Side-chain swaps in a minibinder against a Hymenobacter BLUF domain protein

The target was a BLUF domain-containing protein from Hymenobacter, a member of a family known for sensing blue light through a flavin.

Target sequence: MRLFHLIYQSQALTAFTQPELVELLRKSWTYNLDHHVTGMLLHAPNGQFLQVLEGEEAAVHQLYHNRIAHDPRHEHLIVLSEGTSATQAFPDWCMSFRASPGLPAQPGYYAPTALYLRVSNLTRATPELKRLLLDFAMGYDDSALCESMIGSKR

Starting binder, 69 residues: SERERRRRRRIRFNRQLIRPAAILMRHAERVIRESDDEDEREEARRNLRRAQRNYRIGRARLRRALAEQ

Here is the predicted structure of the unmutated complex.
Amino acid sequence: MRLFHLIYQSQALTAFTQPELVELLRKSWTYNLDHHVTGMLLHAPNGQFLQVLEGEEAAVHQLYHNRIAHDPRHEHLIVLSEGTSATQAFPDWCMSFRASPGLPAQPGYYAPTALYLRVSNLTRATPELKRLLLDFAMGYDDSALCESMIGSKR
Amino acid sequence: SERERRRRRRIRFNRQLIRPAAILMRHAERVIRESDDEDEREEARRNLRRAQRNYRIGRARLRRALAEQ
């Protein structure tokens, strides 16, 4: 079976509360487990989402086009990459977001500090895919690169 | 105000579109260069063009958002 991947970015319309993020984790983890979709969903405090999905092409497409793209809680969905993949990079599906200390252990959740080790151990992922995930999860902002292009137009 | 909050979100979104696009161009270039699978290389060429387009779109949208008074 050939794997299919899809990577997208989006923006939450309004800030998610922590209970909303926990519920999103629970529903997504359950759905993706049942449909054999692996990957990673990252949420940044500024409201942005980044997700990598892996699985059978029909399952990934159905998840993205029929469920994710119709969720009214986010906008500006941009597919960053999609297509056949020769190897599986993600052993399961998980989520990461900023949470209060002491969040009870939950299937599919990784605190941002624990996520570094998980991403580092994705031995079948390219260095670029790992960098993508870690840069997003750690809140990296590449504004210096972009501002050199815009700085003369105040 | 709601307008200014929306402007700030556009700026952040586009900055973070640009960086993932740059990273994914490098990813696609690596796959094109290193994969033994022609189908995988063709998908990577498609994804390279997508990343280049996203990079240009992100830069243009960021410039417009920063120029708003």

The site spanned the target's strands, including Q9, Q11, Q48 and the stretch from I78 to T84, nearby loop residues such as N46 and T126, and a helical surface bearing E128, R131, L132 and D135. The binder's first helix lay against both strands and helical surface, while its second met mainly V79 to T84. All structures and binding changes described here were computed, and none was measured in the laboratory. Each variant was made from the baseline, the best design up to that point.

1. The swap R19E, in the binder's first helix, left predicted binding unchanged. The arginine had formed a salt bridge with target D135, whereas glutamate put a like charge beside it. Tolerance of this reversal suggested that the bridge contributed little. The starting design remained the baseline.

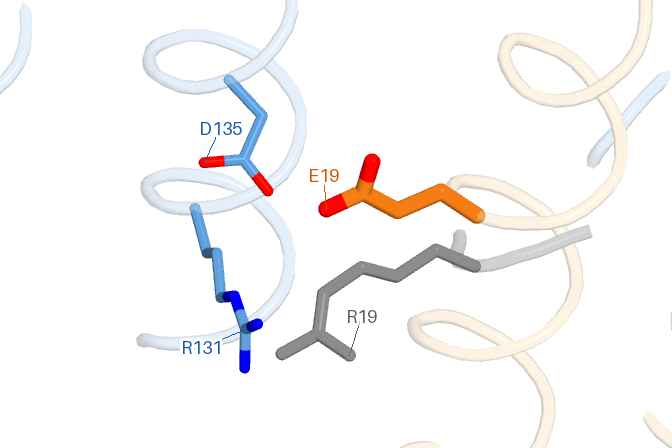
R19E near target R131 and D135, with the old binder laid onto the new pose and, as in all close-ups, the old side chain gray, the new one orange and target residues blue. Dashes in these pictures mark polar contacts in a single prediction; the text follows the consensus of the predictions, so the two can differ.

2. With N47Q, in the second helix, predicted binding was greatly reduced. Asparagine had rested against target S81 and hydrogen-bonded to it and to the E82 backbone. Glutamine kept only the S81 bond, although binder R50 gained a bond to the target's V79 backbone. The extra methylene probably placed the amide too far out to fit this strand, and the swap was dropped.

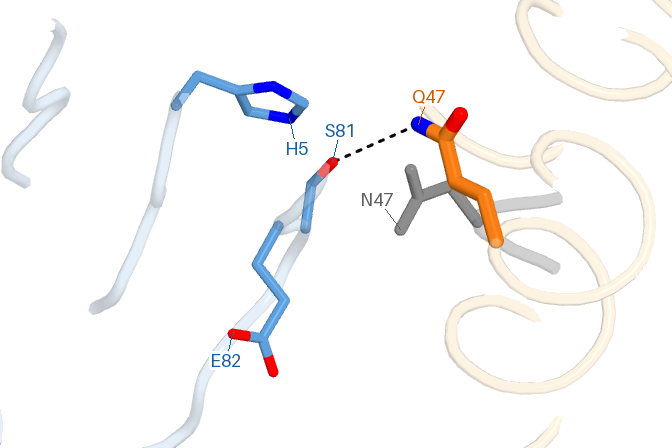
N47Q with target H5, S81 and E82.

3. L62M, late in the second helix, gave a poorer predicted binder. Neither leucine nor methionine made a lasting contact with the target, so the interface offered no explanation. The baseline kept its leucine.

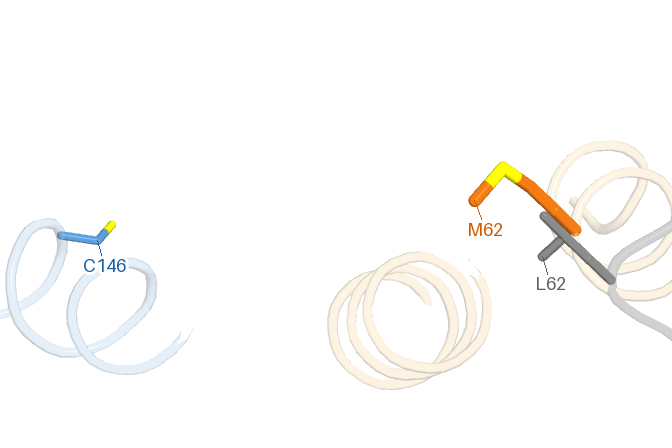
L62M with target C146.

4. F13N and L17N in the first helix, together with D39W in the second, were predicted to destabilize the complex severely. F13 had lain against target Q9, Q11 and Q48, and L17 against I78. In a shifted pose, N13 touched and hydrogen-bonded to N46, and N17 bonded to Q9 and Q48. W39 leaned on target R2, replacing a salt bridge. The new hydrogen bonds may have been poor compensation for lost hydrophobic packing, but no single swap could be blamed. None was kept.

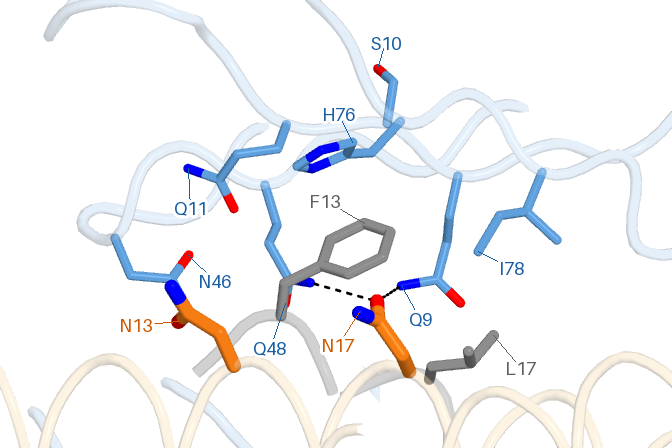
F13N and L17N with target Q9, S10, Q11, N46, Q48, H76 and I78.

5. R30M, in the first helix, reduced predicted binding. Arginine had lain against target E128 in a salt bridge, while uncharged methionine found no stable partner. Binder I23 also lost contact with target L132, and binder N47 its bond to S81. The cost may therefore have reflected wider loosening as well as the missing charge. R30 stayed.

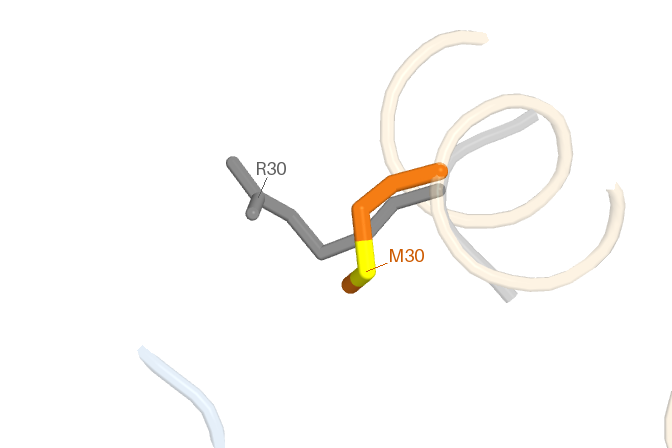
R30M, with the old binder laid onto the new pose and no target residue near enough to draw.

6. Predicted binding was improved by I57L, in the second helix. Isoleucine had made no persistent target contact, and leucine only grazed target I78. So light a touch hardly explained the gain, though leucine's greater preference for helices may have helped. This variant became the baseline.

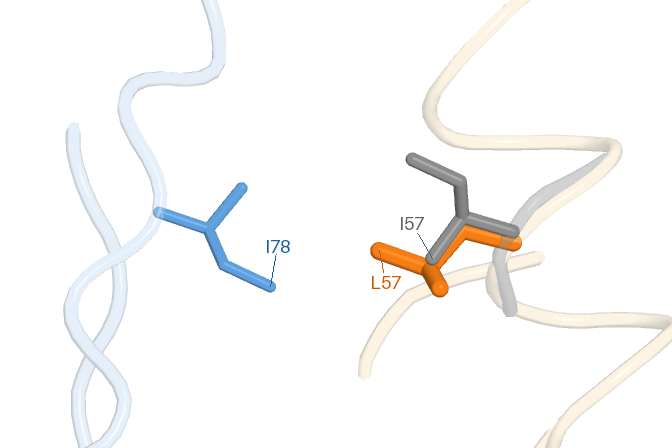
I57L with target I78.

7. The combination of R15N, L17M and R50Y made a far poorer predicted binder. In the baseline, R15 had touched target G139 and L17 had touched I78, while R50, in the second helix, lay along V79, L80 and E82 and formed a salt bridge with E82. The variant could not be placed reliably on the target, so its contacts and the share of each swap were unknown. It was discarded.

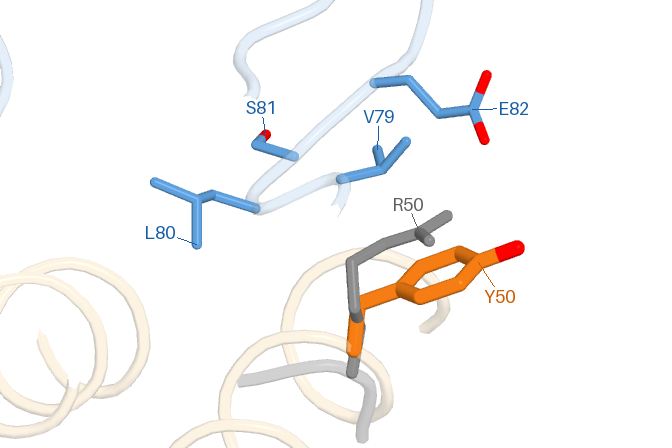
R50Y with target V79, L80, S81 and E82, the variant laid onto the earlier design's pose.

8. R50N alone was predicted to destabilize the complex greatly. The short, neutral asparagine only brushed target V79, the salt bridge with E82 disappeared, and the pose moved. Arginine apparently suited this strand by combining a long stem for packing with a positive tip, a pairing that tyrosine had also lacked. R50 was retained.

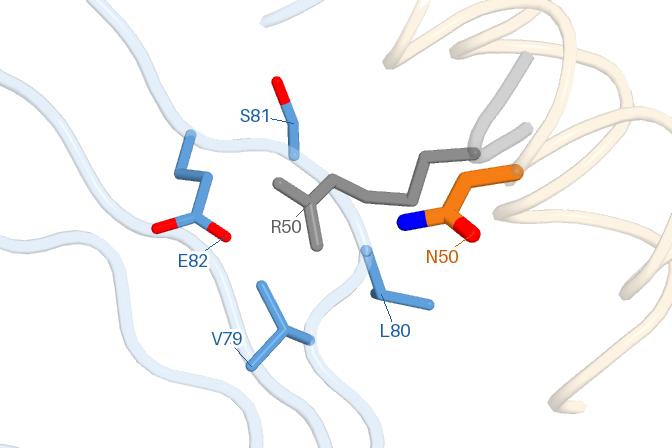
R50N with target V79, L80, S81 and E82.

9. P20A, in the middle of the first helix, improved predicted binding. Proline had sat against target L132, and alanine lightly touched Q9, L80 and L132. Binder Q16 gained contact with target F136, and binder L17 with Q9. Proline lacks the backbone amide hydrogen that a regular helix uses, so its removal plausibly let the helix settle into the site. The swap joined I57L in the baseline.

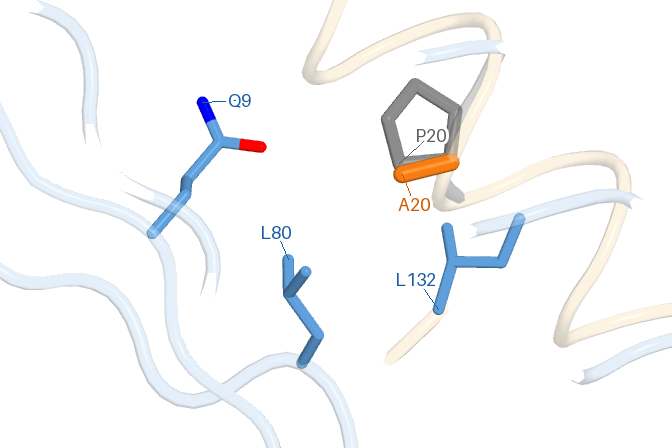
P20A with target Q9, L80 and L132.

10. D39E, in the second helix, made no difference to predicted binding. The aspartate no longer held its early salt bridge with target R2, and the longer glutamate found no regular partner either. The baseline was unchanged.

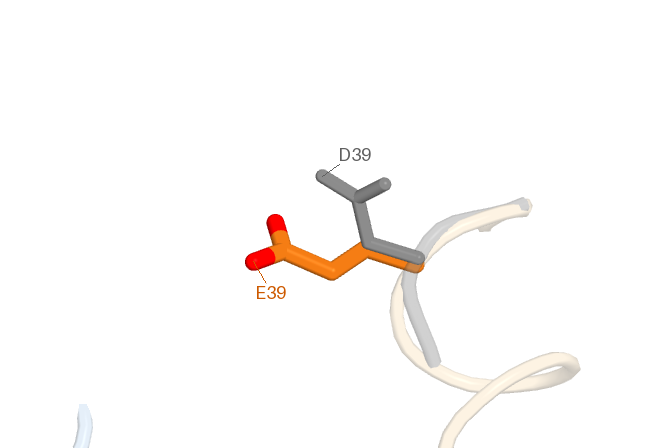
D39E, with no target residue close enough to be drawn.

11. After Q16A, in the first helix, predicted binding was about the same. Glutamine had rested on target Q48 and F136, whereas alanine just reached Q9 and Q48. The glutamine's packing thus seemed dispensable, but the swap offered no advantage and was not adopted.

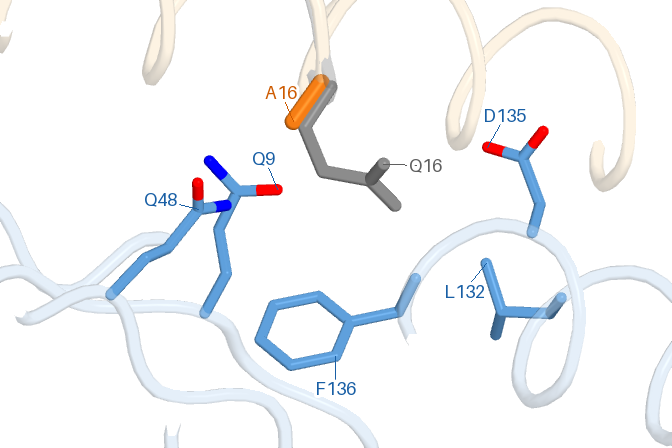
Q16A with target Q9, Q48, L132, D135 and F136.

12. Together, R12Q, R19N and E43V were predicted to stabilize the complex. In the first helix, Q12 hydrogen-bonded to target N46, which arginine had simply lain against, and N19 replaced packing and a salt bridge at D135 with a hydrogen bond. In the second, V43 kept contact with target G83 but lost the glutamate's packing and backbone bond at T84. Binder N47 also regained its bond to S81. Compact neutral side chains may have fitted these edges better, although the gain could not be assigned to any one swap. All three entered the baseline.

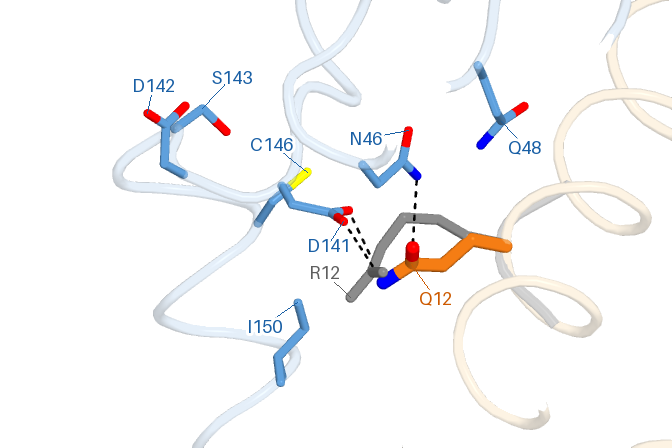
R12Q with target N46, Q48, D141, D142, S143, C146 and I150.

13. Predicted binding was unaffected by D39Q. The aspartate had been free of sustained target contact, and glutamine made only glancing contact with target R2. As with D39E, the position appeared peripheral, and aspartate stayed.

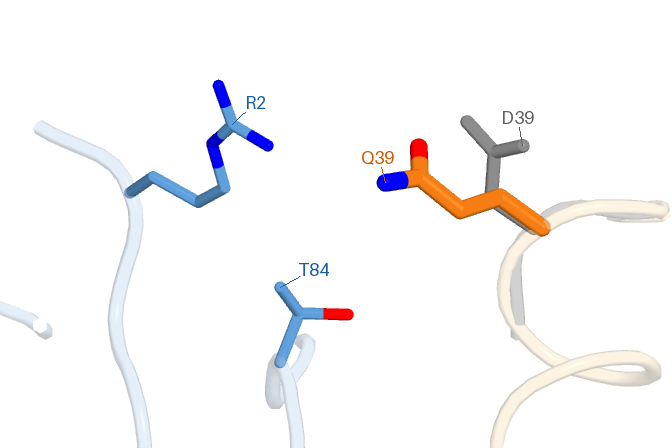
D39Q with target R2 and T84.

14. Q12Y, L24A and R30G, all in the first helix, yielded a poorer predicted binder. Y12 gave up the bond to target N46 and lay against Y140, while binder R9 came to rest on N46. Alanine at 24 scarcely reached target L80, which leucine had covered, and G30 lost the salt bridge with E128. Thinner packing, lost polar contacts or glycine's weakening of the helix could each have contributed. The set was rejected.

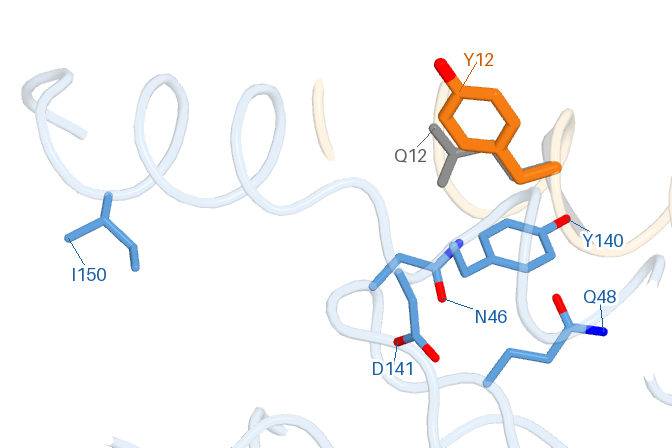
Q12Y with target N46, Q48, Y140, D141 and I150.

15. I23K, in the first helix, left predicted binding where it was. Isoleucine had touched target E128, R131 and L132; lysine kept R131 and L132 and formed a salt bridge with D135. Binder Q12 gained a backbone bond to target Q48, and binder L24 and R26 gained packing on L132 and E128, respectively. However, binder H27 lost its hold on E128, and binder N54 its bond to the V79 backbone. Gains and losses seemingly cancelled, and I23 remained.

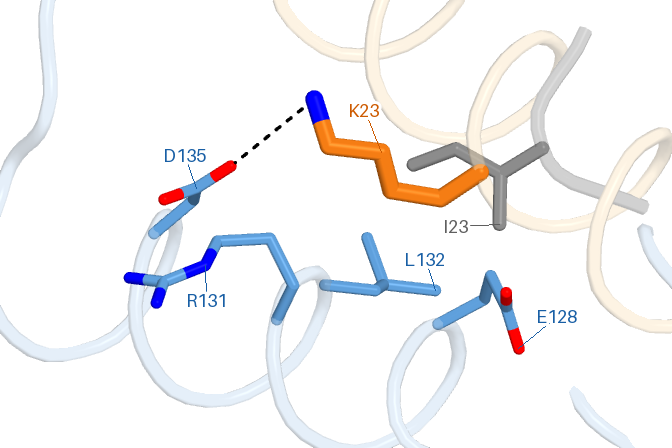
I23K with target E128, R131, L132 and D135.

16. With L24F, R30T and R61M combined, predicted binding was unchanged. Phenylalanine extended leucine's contact with target L80 to I7, S81 and L132. T30 lost the salt bridge with E128, and M61, in the second helix, lost arginine's faint contact with I78. Added packing may have offset these losses, or each swap may have mattered little; either way, the bridge was not essential in this setting. The baseline stood.

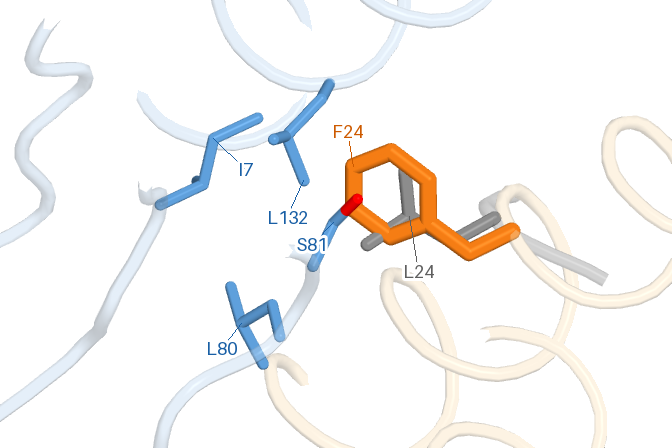
L24F with target I7, L80, S81 and L132.

17. H27Y, in the first helix, neither improved nor reduced predicted binding. Both rings lay against target T126 and E128, but only histidine hydrogen-bonded to E128. Ring packing therefore appeared sufficient here. Histidine was kept.

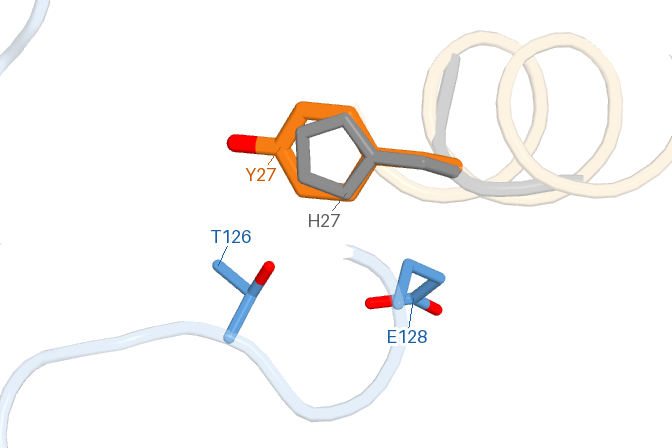
H27Y with target T126 and E128.

The best design overall was variant 12, which carried R12Q, R19N, P20A, E43V and I57L. It was a far better predicted binder than the starting design, and its interface was modelled with confidence.

Final binder: SERERRRRRRIQFNRQLINAAAILMRHAERVIRESDDEDEREVARRNLRRAQRNYRLGRARLRRALAEQ

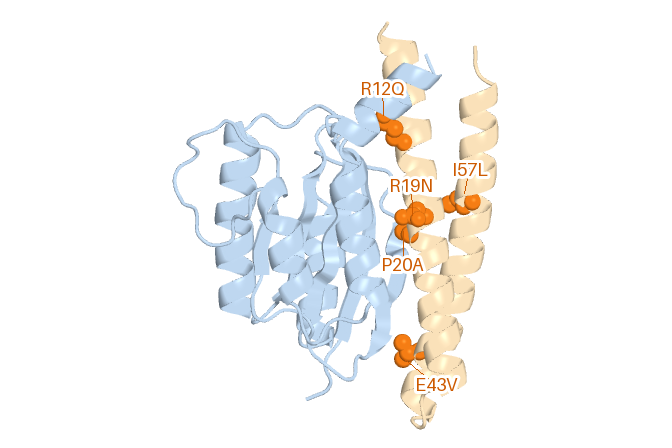
The whole final complex, with the target pale blue, the binder pale orange and side chains that differ from the start as orange spheres.

The predictions most clearly favored two residues facing the target's V79 to E82 strand: asparagine at binder position 47, sized to bond with S81 and the E82 backbone, and arginine at 50, lying along the strand and pairing with E82. Lengthening the first or replacing the second with asparagine was very costly. Binder N54 added a bond to the V79 backbone, though it was never varied.

On the first helix, the predictions favored alanine over proline at 20, amid hydrophobic packing from F13 around target Q9, Q11, Q48 and I78, from L17 on Q9 and I78, and from L24 on L80. Small or polar replacements at 13, 17 and 24 appeared only in poorer predicted binders, though always alongside other swaps. Position 23 accepted isoleucine or lysine against L132, and 27 either ring tried against T126 and E128. Arginine at 30, opposite E128, was preferred to methionine without being indispensable.

Around the edges, the predictions favored Q12, N19 and V43 as a set, and leucine at 57 and 62 despite little or no target contact. Positions 16 and 39 tolerated the single swaps tried, and a salt bridge to D135 brought no evident benefit. The changes to avoid were those that disturbed the fit along the strand, interrupted the first helix or, less certainly, traded its hydrophobic packing for hydrogen bonds.